# Tuning a minibinder against ribulose-phosphate 3-epimerase

The target is bacterial ribulose-phosphate 3-epimerase.

Target sequence: MSNNIYIAPSILSANFAKLGEEVADVERGGADWLHVDVMDGHFVPNLTFGPLVLQAIAPQTKLPLDVHLMIEKPEEYIPAFAKAGAHLITVHAEACVHLHRVLHLIKEQGVKAGVAINPATPASAVREVLEDVDLVLVMTVNPGFGGQAFIPGTLRKIRQLKAWKDELGLTDLRIEVDGGIAAATAPLVVEAGADVLVAGNAVFGQADRRAAMAEIRESLIGLA

Starting binder: SVLEKILDFLLDDFKNGYITPEQFLGTHSQLRMMAHRFASGKEKREIDRLFNRYYRMFEKAAQ

Modelled complex:
Amino acid sequence: MSNNIYIAPSILSANFAKLGEEVADVERGGADWLHVDVMDGHFVPNLTFGPLVLQAIAPQTKLPLDVHLMIEKPEEYIPAFAKAGAHLITVHAEACVHLHRVLHLIKEQGVKAGVAINPATPASAVREVLEDVDLVLVMTVNPGFGGQAFIPGTLRKIRQLKAWKDELGLTDLRIEVDGGIAAATAPLVVEAGADVLVAGNAVFGQADRRAAMAEIRESLIGLA
Amino acid sequence: SVLEKILDFLLDDFKNGYITPEQFLGTHSQLRMMAHRFASGKEKREIDRLFNRYYRMFEKAAQ
């Protein structure tokens, strides 16, 4: 039995004016990864930030930078995000006509590769590349904005991916979830098979970030 | 600060010809919006002074 559940706070919910202090706070508070949501205003109806933000924060933290590209034509930007300090780069299956090629481009940078699917995209869309990635990300909200409610229907996909992970013996493959994750929803996704929890407002929206992450971890006590 | 470092990198990219004036202005504007999102009224004034300073540096470099 593994209790190796990672919490990855999303800086989308951080106070960007003092981003260095915000990152240090969650690092001291026990975060495992730092989740960086990159949005281009085309794949999703919001625009965030690019490699310059990573370049600035990478020397400020020891946390792995878990980069989530919600952008069209991600292959054009992967080398820049890798150079800026990404430890893992996740692309959306829906954004990649040549998904296998794009995943191997990530790996060629010496960076861990991930693939994400939106709520409406079936897990079968990534079945043929599960052996090519280090991580699969199941969006539990439609991407683009923070603060959305968790979509329970996505639990079916998490269970299916967990079953395939076990069948294929992919012990190093991580199953990540992003959207509406807090103490109330974390047990649902962990029971389904997720082992990386992206949390935005549930962590950065609380004055005591250590206590916020502890609350999430406490909600998982007794789960296998 | 990390925000000042980001703006330094952005200005350097413009000065070195890696981005256009339009790309600088778009990114500068987006970064300001993100910086305001959770900022207090005092923090917003400090942010605006910072961003206005880099806009003037951009204007000088663009001439």
């Amino acid at each position: 039995m593994s209790n190796n559940i990672y919490i990855a706070p999303s800086i989308l919910s951080a106070n960007f004016a003092k981003l260095g202090e915000e990152v240090a706070d969650v690092e001291r508070g026990g975060a495992d990864w730092l989740h960086v949501d990159v949005m281009d205003g085309h794949f999703v109806p919001n625009l965030t930030f690019g490699p310059l933000v990573l370049q600035a924060i990478a020397p400020q933290t020891k946390l792995p930078l878990d980069v989530h590209l919600m952008i069209e034509k991600p292959e054009e930007y992967i080398p820049a995000f890798a150079k800026a300090g990404a430890h893992l780069i996740t692309v959306h299956a829906e954004a990649c006509v040549h998904l296998h090629r794009v995943l191997h481009l990530i790996k060629e940078q010496g960076v861990k590769a991930g693939v994400a699917i939106n709520p409406a995209t079936p897990a079968s869309a990534v079945r043929e590349v599960l052996e090519d990635v280090d991580l699969v990300l199941v969006m539990t909200v439609n991407p683009g904005f923070g603060g959305q409610a968790f979509i329970p229907g996505t639990l079916r996909k998490i269970r299916q991916l967990k079953a395939w992970k076990d069948e294929l013996g992919l012990t190093d493959l991580r199953i990540e979830v992003d959207g509406g994750i807090a103490a109330a929803t974390a047990p649902l996704v962990v029971e389904a098979g997720a082992d990386v929890l992206v949390a935005g407002n549930a962590v950065f929206g609380q004055a005591d970030r250590r206590a916020a992450m502890a609350e999430i971890r406490e909600s998982l006590i007794g789960l296998a | 600060s990390v925000l000042e470092k980001i703006l330094d990198f952005l200005l350097d990219d413009f000065k070195n010809g890696y981005i256009t004036p339009e790309q600088f202005l778009g990114t500068h504007s987006q970064l300001r919006m993100m910086a305001h999102r959770f900022a207090s009224g005092k923090e917003k004034r400090e942010i605006d002074r910072l961003f206005n300073r880099y806009y003037r540096m951009f204007e000088k470099a663009a001439q």

All structures and binding changes here are computed rather than measured, and reflect how favorable each variant's modelled interface appears.

## Contacts around target residues 12–17 and 52–60

Q: Binder Asp13 grazes target Leu52, and binder Phe38 lies against target Ser13, Ala14 and Asn15. What does Asp13Ser/Phe38Ile do?

A: It ranks far lower than the starting design, which remains the baseline. The new serine makes no lasting contact, while Ile38 keeps the same three neighbors. A branched side chain may cover this target loop less well than a flat ring, though either substitution could be responsible.

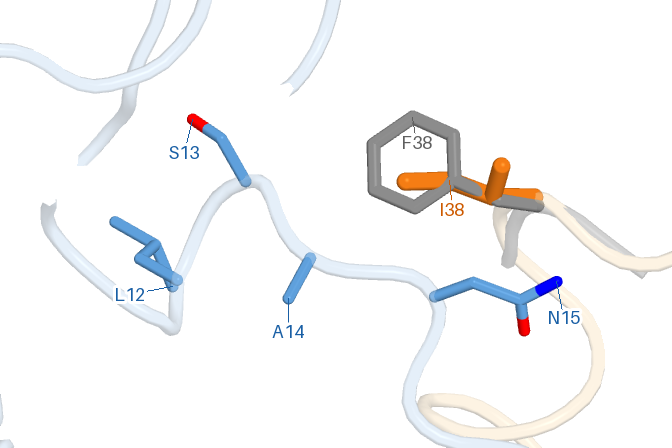
Phe38Ile beside target Leu12, Ser13, Ala14 and Asn15, with the old side chain gray, the new one orange and the target's residues blue. In every panel, a dashed line is a polar contact in that particular model; only those that persist from model to model count as bonds in the text.

Q: In the binder's first helix, Lys5 brushes target Ala56 and Gln60, and Ile6 rests on target Leu52, Val53 and Ala56. How does Lys5Arg/Ile6Leu fare?

A: The pair is predicted to weaken binding greatly. Arg5 settles against Ala56 and Leu6 adds target Phe16, but binder Val2 loses target Gln60. Leucine branches farther from the backbone than isoleucine, which may shift how the helix sits.

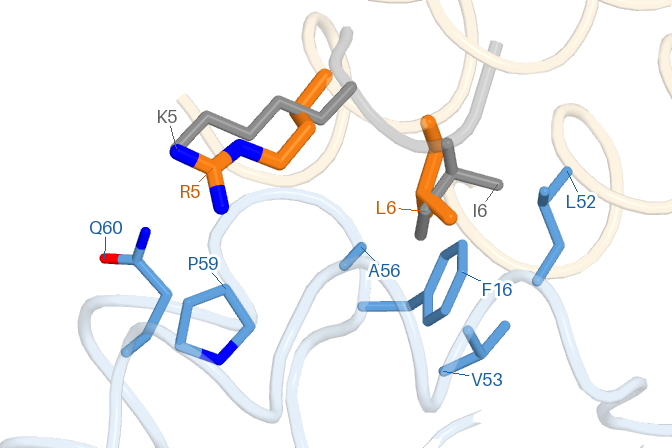
Ile6Leu and Lys5Arg with target Phe16, Leu52, Val53, Ala56 and Gln60.

Q: Binder Ala35, in the second helix, skims target Asn15, Phe16 and Ala17, while binder Ile47, in the third, touches Ala17. What follows from Ala35Phe/Ile47Phe?

A: This candidate ranks far lower and has no reliable modelled pose. Two added rings may be more than the space beside the loop can hold.

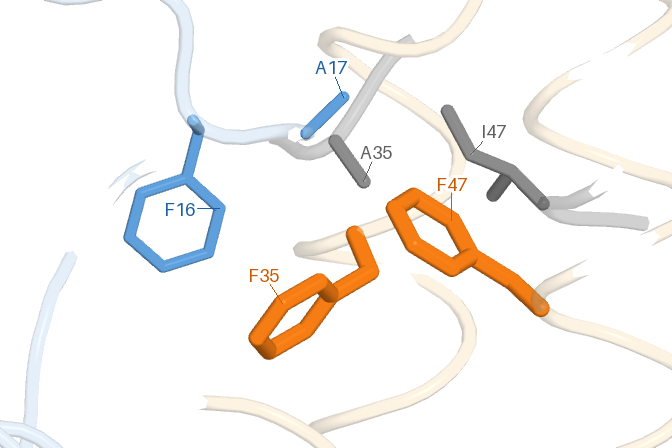
Ala35Phe and Ile47Phe near target Phe16 and Ala17.

## Contacts around target residues 47–56

Q: Binder Tyr18 has no lasting target contact. Binder Gln30 leans on target Leu47 and hydrogen-bonds to its backbone. What is the effect of Tyr18Lys/Gln30Trp?

A: It is predicted to strengthen binding and becomes the baseline. The new lysine also stays clear of the target, while Trp30 trades the hydrogen bond for contact with target Phe16, Thr48 and Phe49. Nearby packing rearranges, with binder Thr27 reaching Phe49 as Met34 leaves it. Covering aromatic surface may help, but the lysine could contribute indirectly.

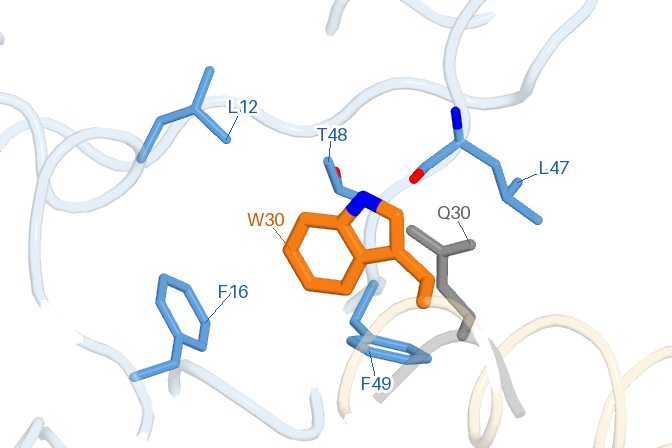
Gln30Trp among target Leu12, Phe16, Leu47, Thr48 and Phe49.

Q: Binder Phe9 sits on target Leu52, Gln55 and Ala56, and binder His36 has no regular partner on the target. Does Phe9Tyr/His36Tyr matter?

A: It is predicted to be neutral, so the baseline stands. Tyr9 keeps all three neighbors, and Tyr36 finds none. The rim of this patch apparently tolerates a hydroxyl on the ring.

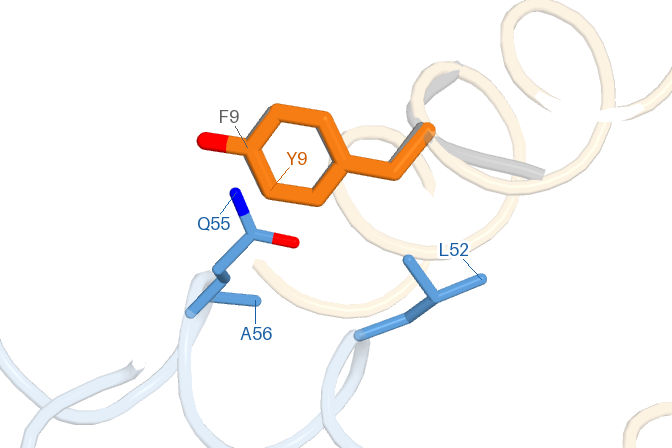
Phe9Tyr against target Leu52, Gln55 and Ala56.

Q: Binder Phe9 still covers that patch, Ile19 lies off the interface, and Ile47 now only grazes target Ala17. What about Phe9Tyr/Ile19Val/Ile47Val?

A: The candidate ranks higher, and all three substitutions carry forward. Tyr9 holds the same contacts, Val19 stays off the target, and Val47 nestles against Ala17. Binder Ala35 gains target Phe16, although Trp30 loses it. Because Phe9Tyr was part of a neutral pair, the valines are likelier contributors, perhaps by letting the binder settle closer.

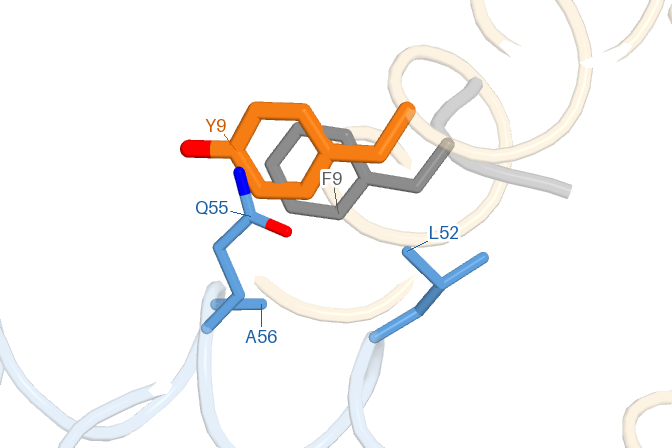
Phe9Tyr with target Leu52, Gln55 and Ala56 drawn alongside.

## The target loop around Asn15

Q: Binder Tyr9 contacts target Leu52, Gln55 and Ala56, Met34 contacts target Phe16, and Phe38 contacts target Ser13 and Asn15. Where does Tyr9Leu/Met34Gln/Phe38Trp rank?

A: Lower than the baseline. Leu9 loses Ala56, Trp38 keeps only Asn15, and Gln34 puts a polar amide against Phe16. Binder Arg37 also loses its hydrogen bond to the backbone of target Leu12. Any of these changes could contribute.

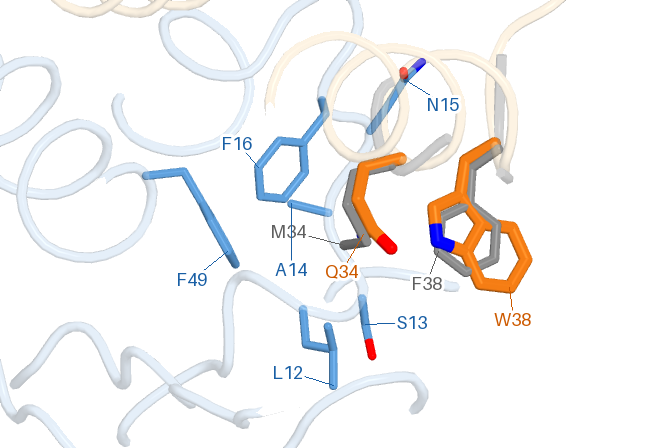
Phe38Trp and Met34Gln near target Leu12, Ser13, Asn15, Phe16 and Phe49.

Q: Binder Ala35 touches target Phe16, Phe38 touches target Ser13 and Asn15, and Glu43 hydrogen-bonds to Asn15 while resting on target Ala17. How does Ala35Phe/Phe38Gln/Glu43Asp compare?

A: It is predicted to be strongly deleterious. Yet Phe35 still meets Phe16, Gln38 hydrogen-bonds to the backbone at target Leu12 and Phe16, and Asp43 adds a salt bridge to target Lys18. Meanwhile, Arg37 loses its backbone bond and Tyr9 leaves target Leu52. The new polar contacts may not repay the cost of shedding water and disturbing the fit.

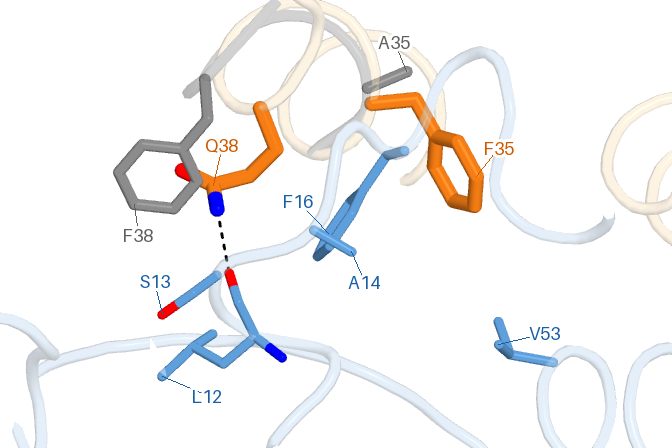
Phe38Gln and Ala35Phe with target Leu12, Ser13, Ala14, Phe16 and Val53, the old binder laid onto the new pose.

Q: Binder Leu3 lightly touches target Phe16 and Ala17, Lys5 skims target Ala56 and Gln60, and Glu43 engages target Asn15 and Ala17. What comes of Leu3Trp/Lys5Gln/Glu43Trp?

A: The ranking falls steeply, and no dependable pose emerges. Tryptophan cannot mimic glutamate's carboxylate, and two large rings may crowd the loop, but there are no trustworthy contacts to confirm this.

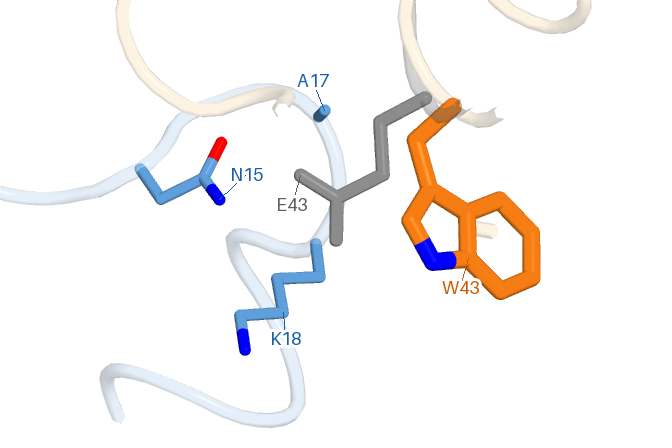
Glu43Trp near target Asn15, Ala17 and Lys18, the variant laid onto the earlier design's pose.

Q: Binder Lys5 borders target Ala56 and Gln60, Ile6 covers target Leu52, Val53 and Ala56, and Phe38 meets target Ser13 and Asn15. What does Lys5Asn/Ile6Ala/Phe38Tyr do?

A: Predicted binding weakens sharply. Asn5 remains peripheral, and Tyr38 adds target Ala14 and a backbone hydrogen bond to Asn15. Ala6, however, loses Val53 and scarcely reaches its other neighbors. An underfilled hydrophobic patch is a plausible cause.

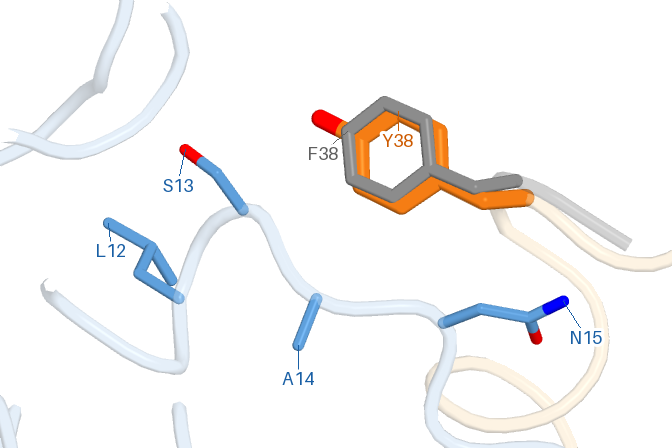
Phe38Tyr beside target Leu12, Ser13, Ala14 and Asn15.

## The target's Thr48 loop and neighboring surfaces

Q: Binder Trp30 now lies against target Asn46 and Phe49, while binder Phe51 makes no lasting target contact. How does Trp30Asn/Phe51His perform?

A: It ranks about level with the baseline, which is kept. His51 stays off the target. Asn30 touches target Leu47 and hydrogen-bonds to the Thr48 backbone, and binder Met34 regains Phe49. A small polar residue can apparently stand in for the large ring.

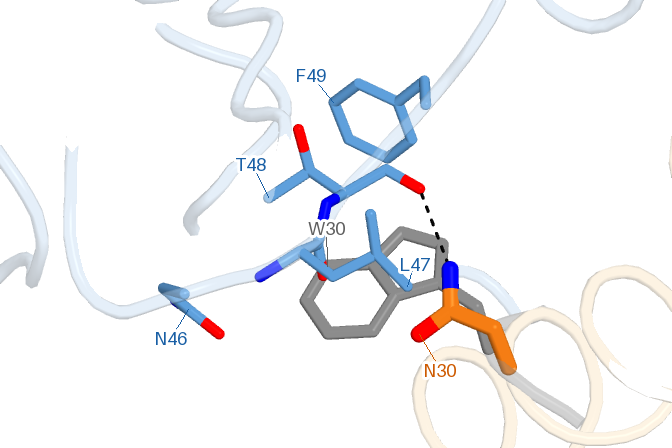
Trp30Asn with target Asn46, Leu47, Thr48 and Phe49.

Q: Binder Leu10 rests on target Leu52, and Phe38 on target Ser13 and Asn15. What happens with Leu10Met/Phe38Met?

A: The pair is predicted to be deleterious. Met10 retains Leu52, and Met38 adds target Ala14 and a backbone hydrogen bond to Asn15. The contacts do not explain the drop, although flexible methionines may cost more to hold in place.

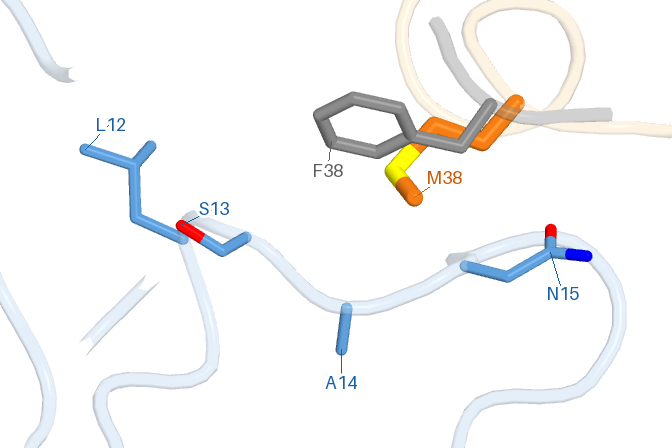
Phe38Met near target Leu12, Ser13, Ala14 and Asn15.

Q: Binder Ile6 contacts target Leu52, Val53 and Ala56, Asp12 lies off the interface, and Trp30 contacts target Asn46 and Phe49. How does Ile6Val/Asp12Asn/Trp30Asn rank?

A: Higher, making it the new baseline. Val6 keeps Leu52 and Val53, and Asn12 stays off the target. Asn30 again touches target Leu47 and bonds to the Thr48 backbone, while binder Met34 gains Thr48 and Phe49. Since Trp30Asn was earlier part of a neutral pair, the gain may depend on the compact valine or the removed charge.

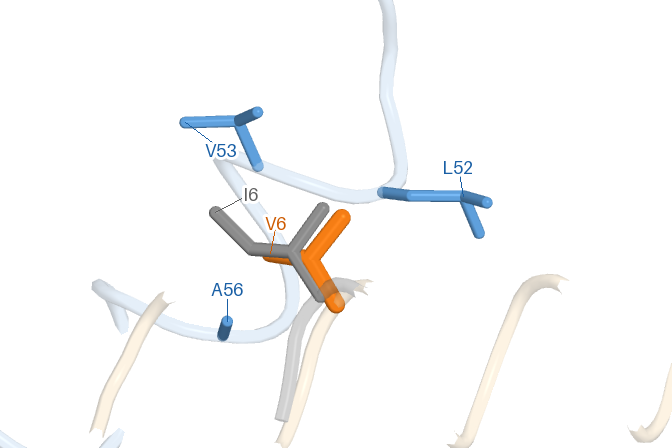
Ile6Val against target Leu52, Val53 and Ala56.

Q: Binder Val6 touches target Leu52 and Val53, Asn30 engages target Leu47 and Thr48, and Ala39 grazes target Asn15 and Ala17. What is the result of Val6Met/Asn30Trp/Ala39Thr?

A: It is predicted to weaken binding substantially. Met6 and Thr39 keep their neighbors, while Trp30 gives up the hydrogen bond and reaches target Leu12, Phe16, Val44 and Phe49. Binder Tyr9 loses Leu52, and Met34 loses Thr48 and Phe49. Tryptophan served in earlier baselines, so suspicion falls on Met6, Thr39 or the combined bulk.

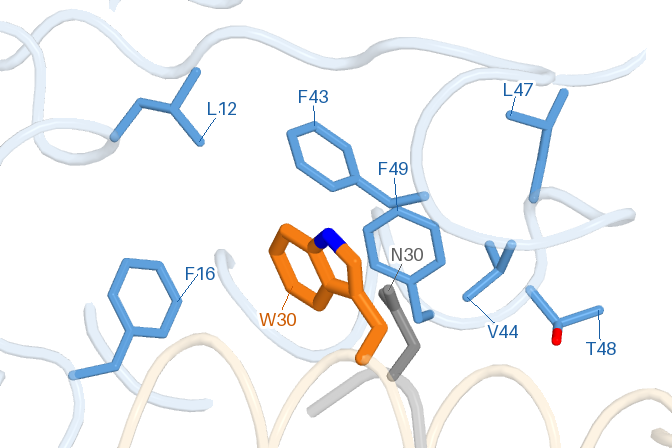
Asn30Trp among target Leu12, Phe16, Val44, Leu47, Thr48 and Phe49.

Q: Binder Lys5 skims target Ala56 and Gln60, Arg37 hydrogen-bonds to the backbone of target Leu12, and Val47 touches target Ala17. How does Lys5Gln/Arg37Met/Val47Leu fare?

A: This candidate ranks far lower. Gln5 rests on Ala56 and Leu47 of the binder retains Ala17, but Met37 has no lasting contact. Methionine's side chain cannot donate arginine's hydrogen bond, a likely though unisolated cause.

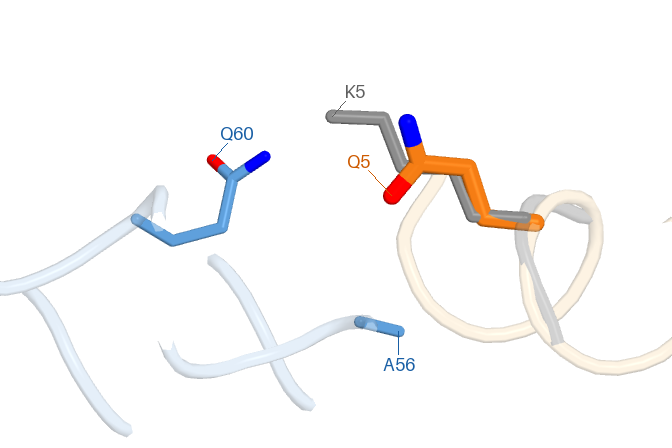
Lys5Gln beside target Ala56 and Gln60.

## The interface as a whole

The best design is the baseline established by Ile6Val/Asp12Asn/Trp30Asn. It ranks far higher than the start, has a confidently predicted interface, and carries Ile6Val/Phe9Tyr/Asp12Asn/Tyr18Lys/Ile19Val/Gln30Asn/Ile47Val overall.

Final binder: SVLEKVLDYLLNDFKNGKVTPEQFLGTHSNLRMMAHRFASGKEKREVDRLFNRYYRMFEKAAQ

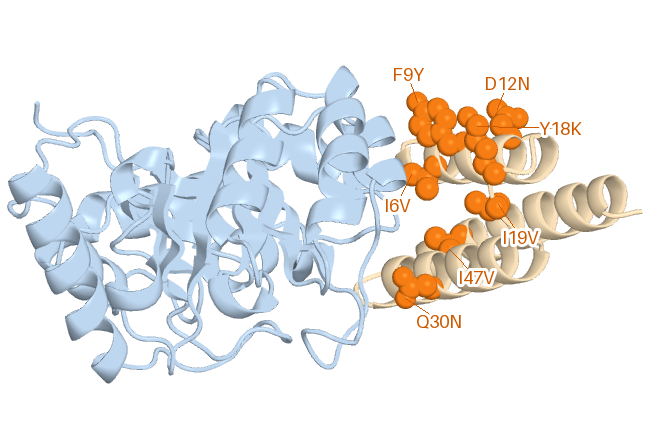
The final complex, with the target pale blue, the binder pale orange and side chains that differ from the start as orange spheres.

Every candidate combines substitutions, so preferences at single positions are inferences. On the target helix spanning Leu52 to Ala56, the predictions favor valine or isoleucine at binder position 6, an aromatic ring at 9 and leucine at 10. Binder position 30 accepts tryptophan or asparagine, with the best design pairing a backbone-bonding Asn30 with Met34 spread over target Phe16, Thr48 and Phe49.

Along target residues 12–18, the predictions favor binder Arg37 bonding to the Leu12 backbone, Phe38 covering Ser13 and Asn15, and Glu43 engaging Asn15 and Lys18. Small hydrophobic side chains, Ala35 and Val47, suit the space by target Phe16 and Ala17.

They argue against adding large rings at binder positions 3, 35, 43 or 47, and against alanine, leucine or methionine at 6. Every candidate replacing Lys5 or Phe38 also ranks lower, even when it gains contacts, so a close fit appears to matter more than simply touching more of the target.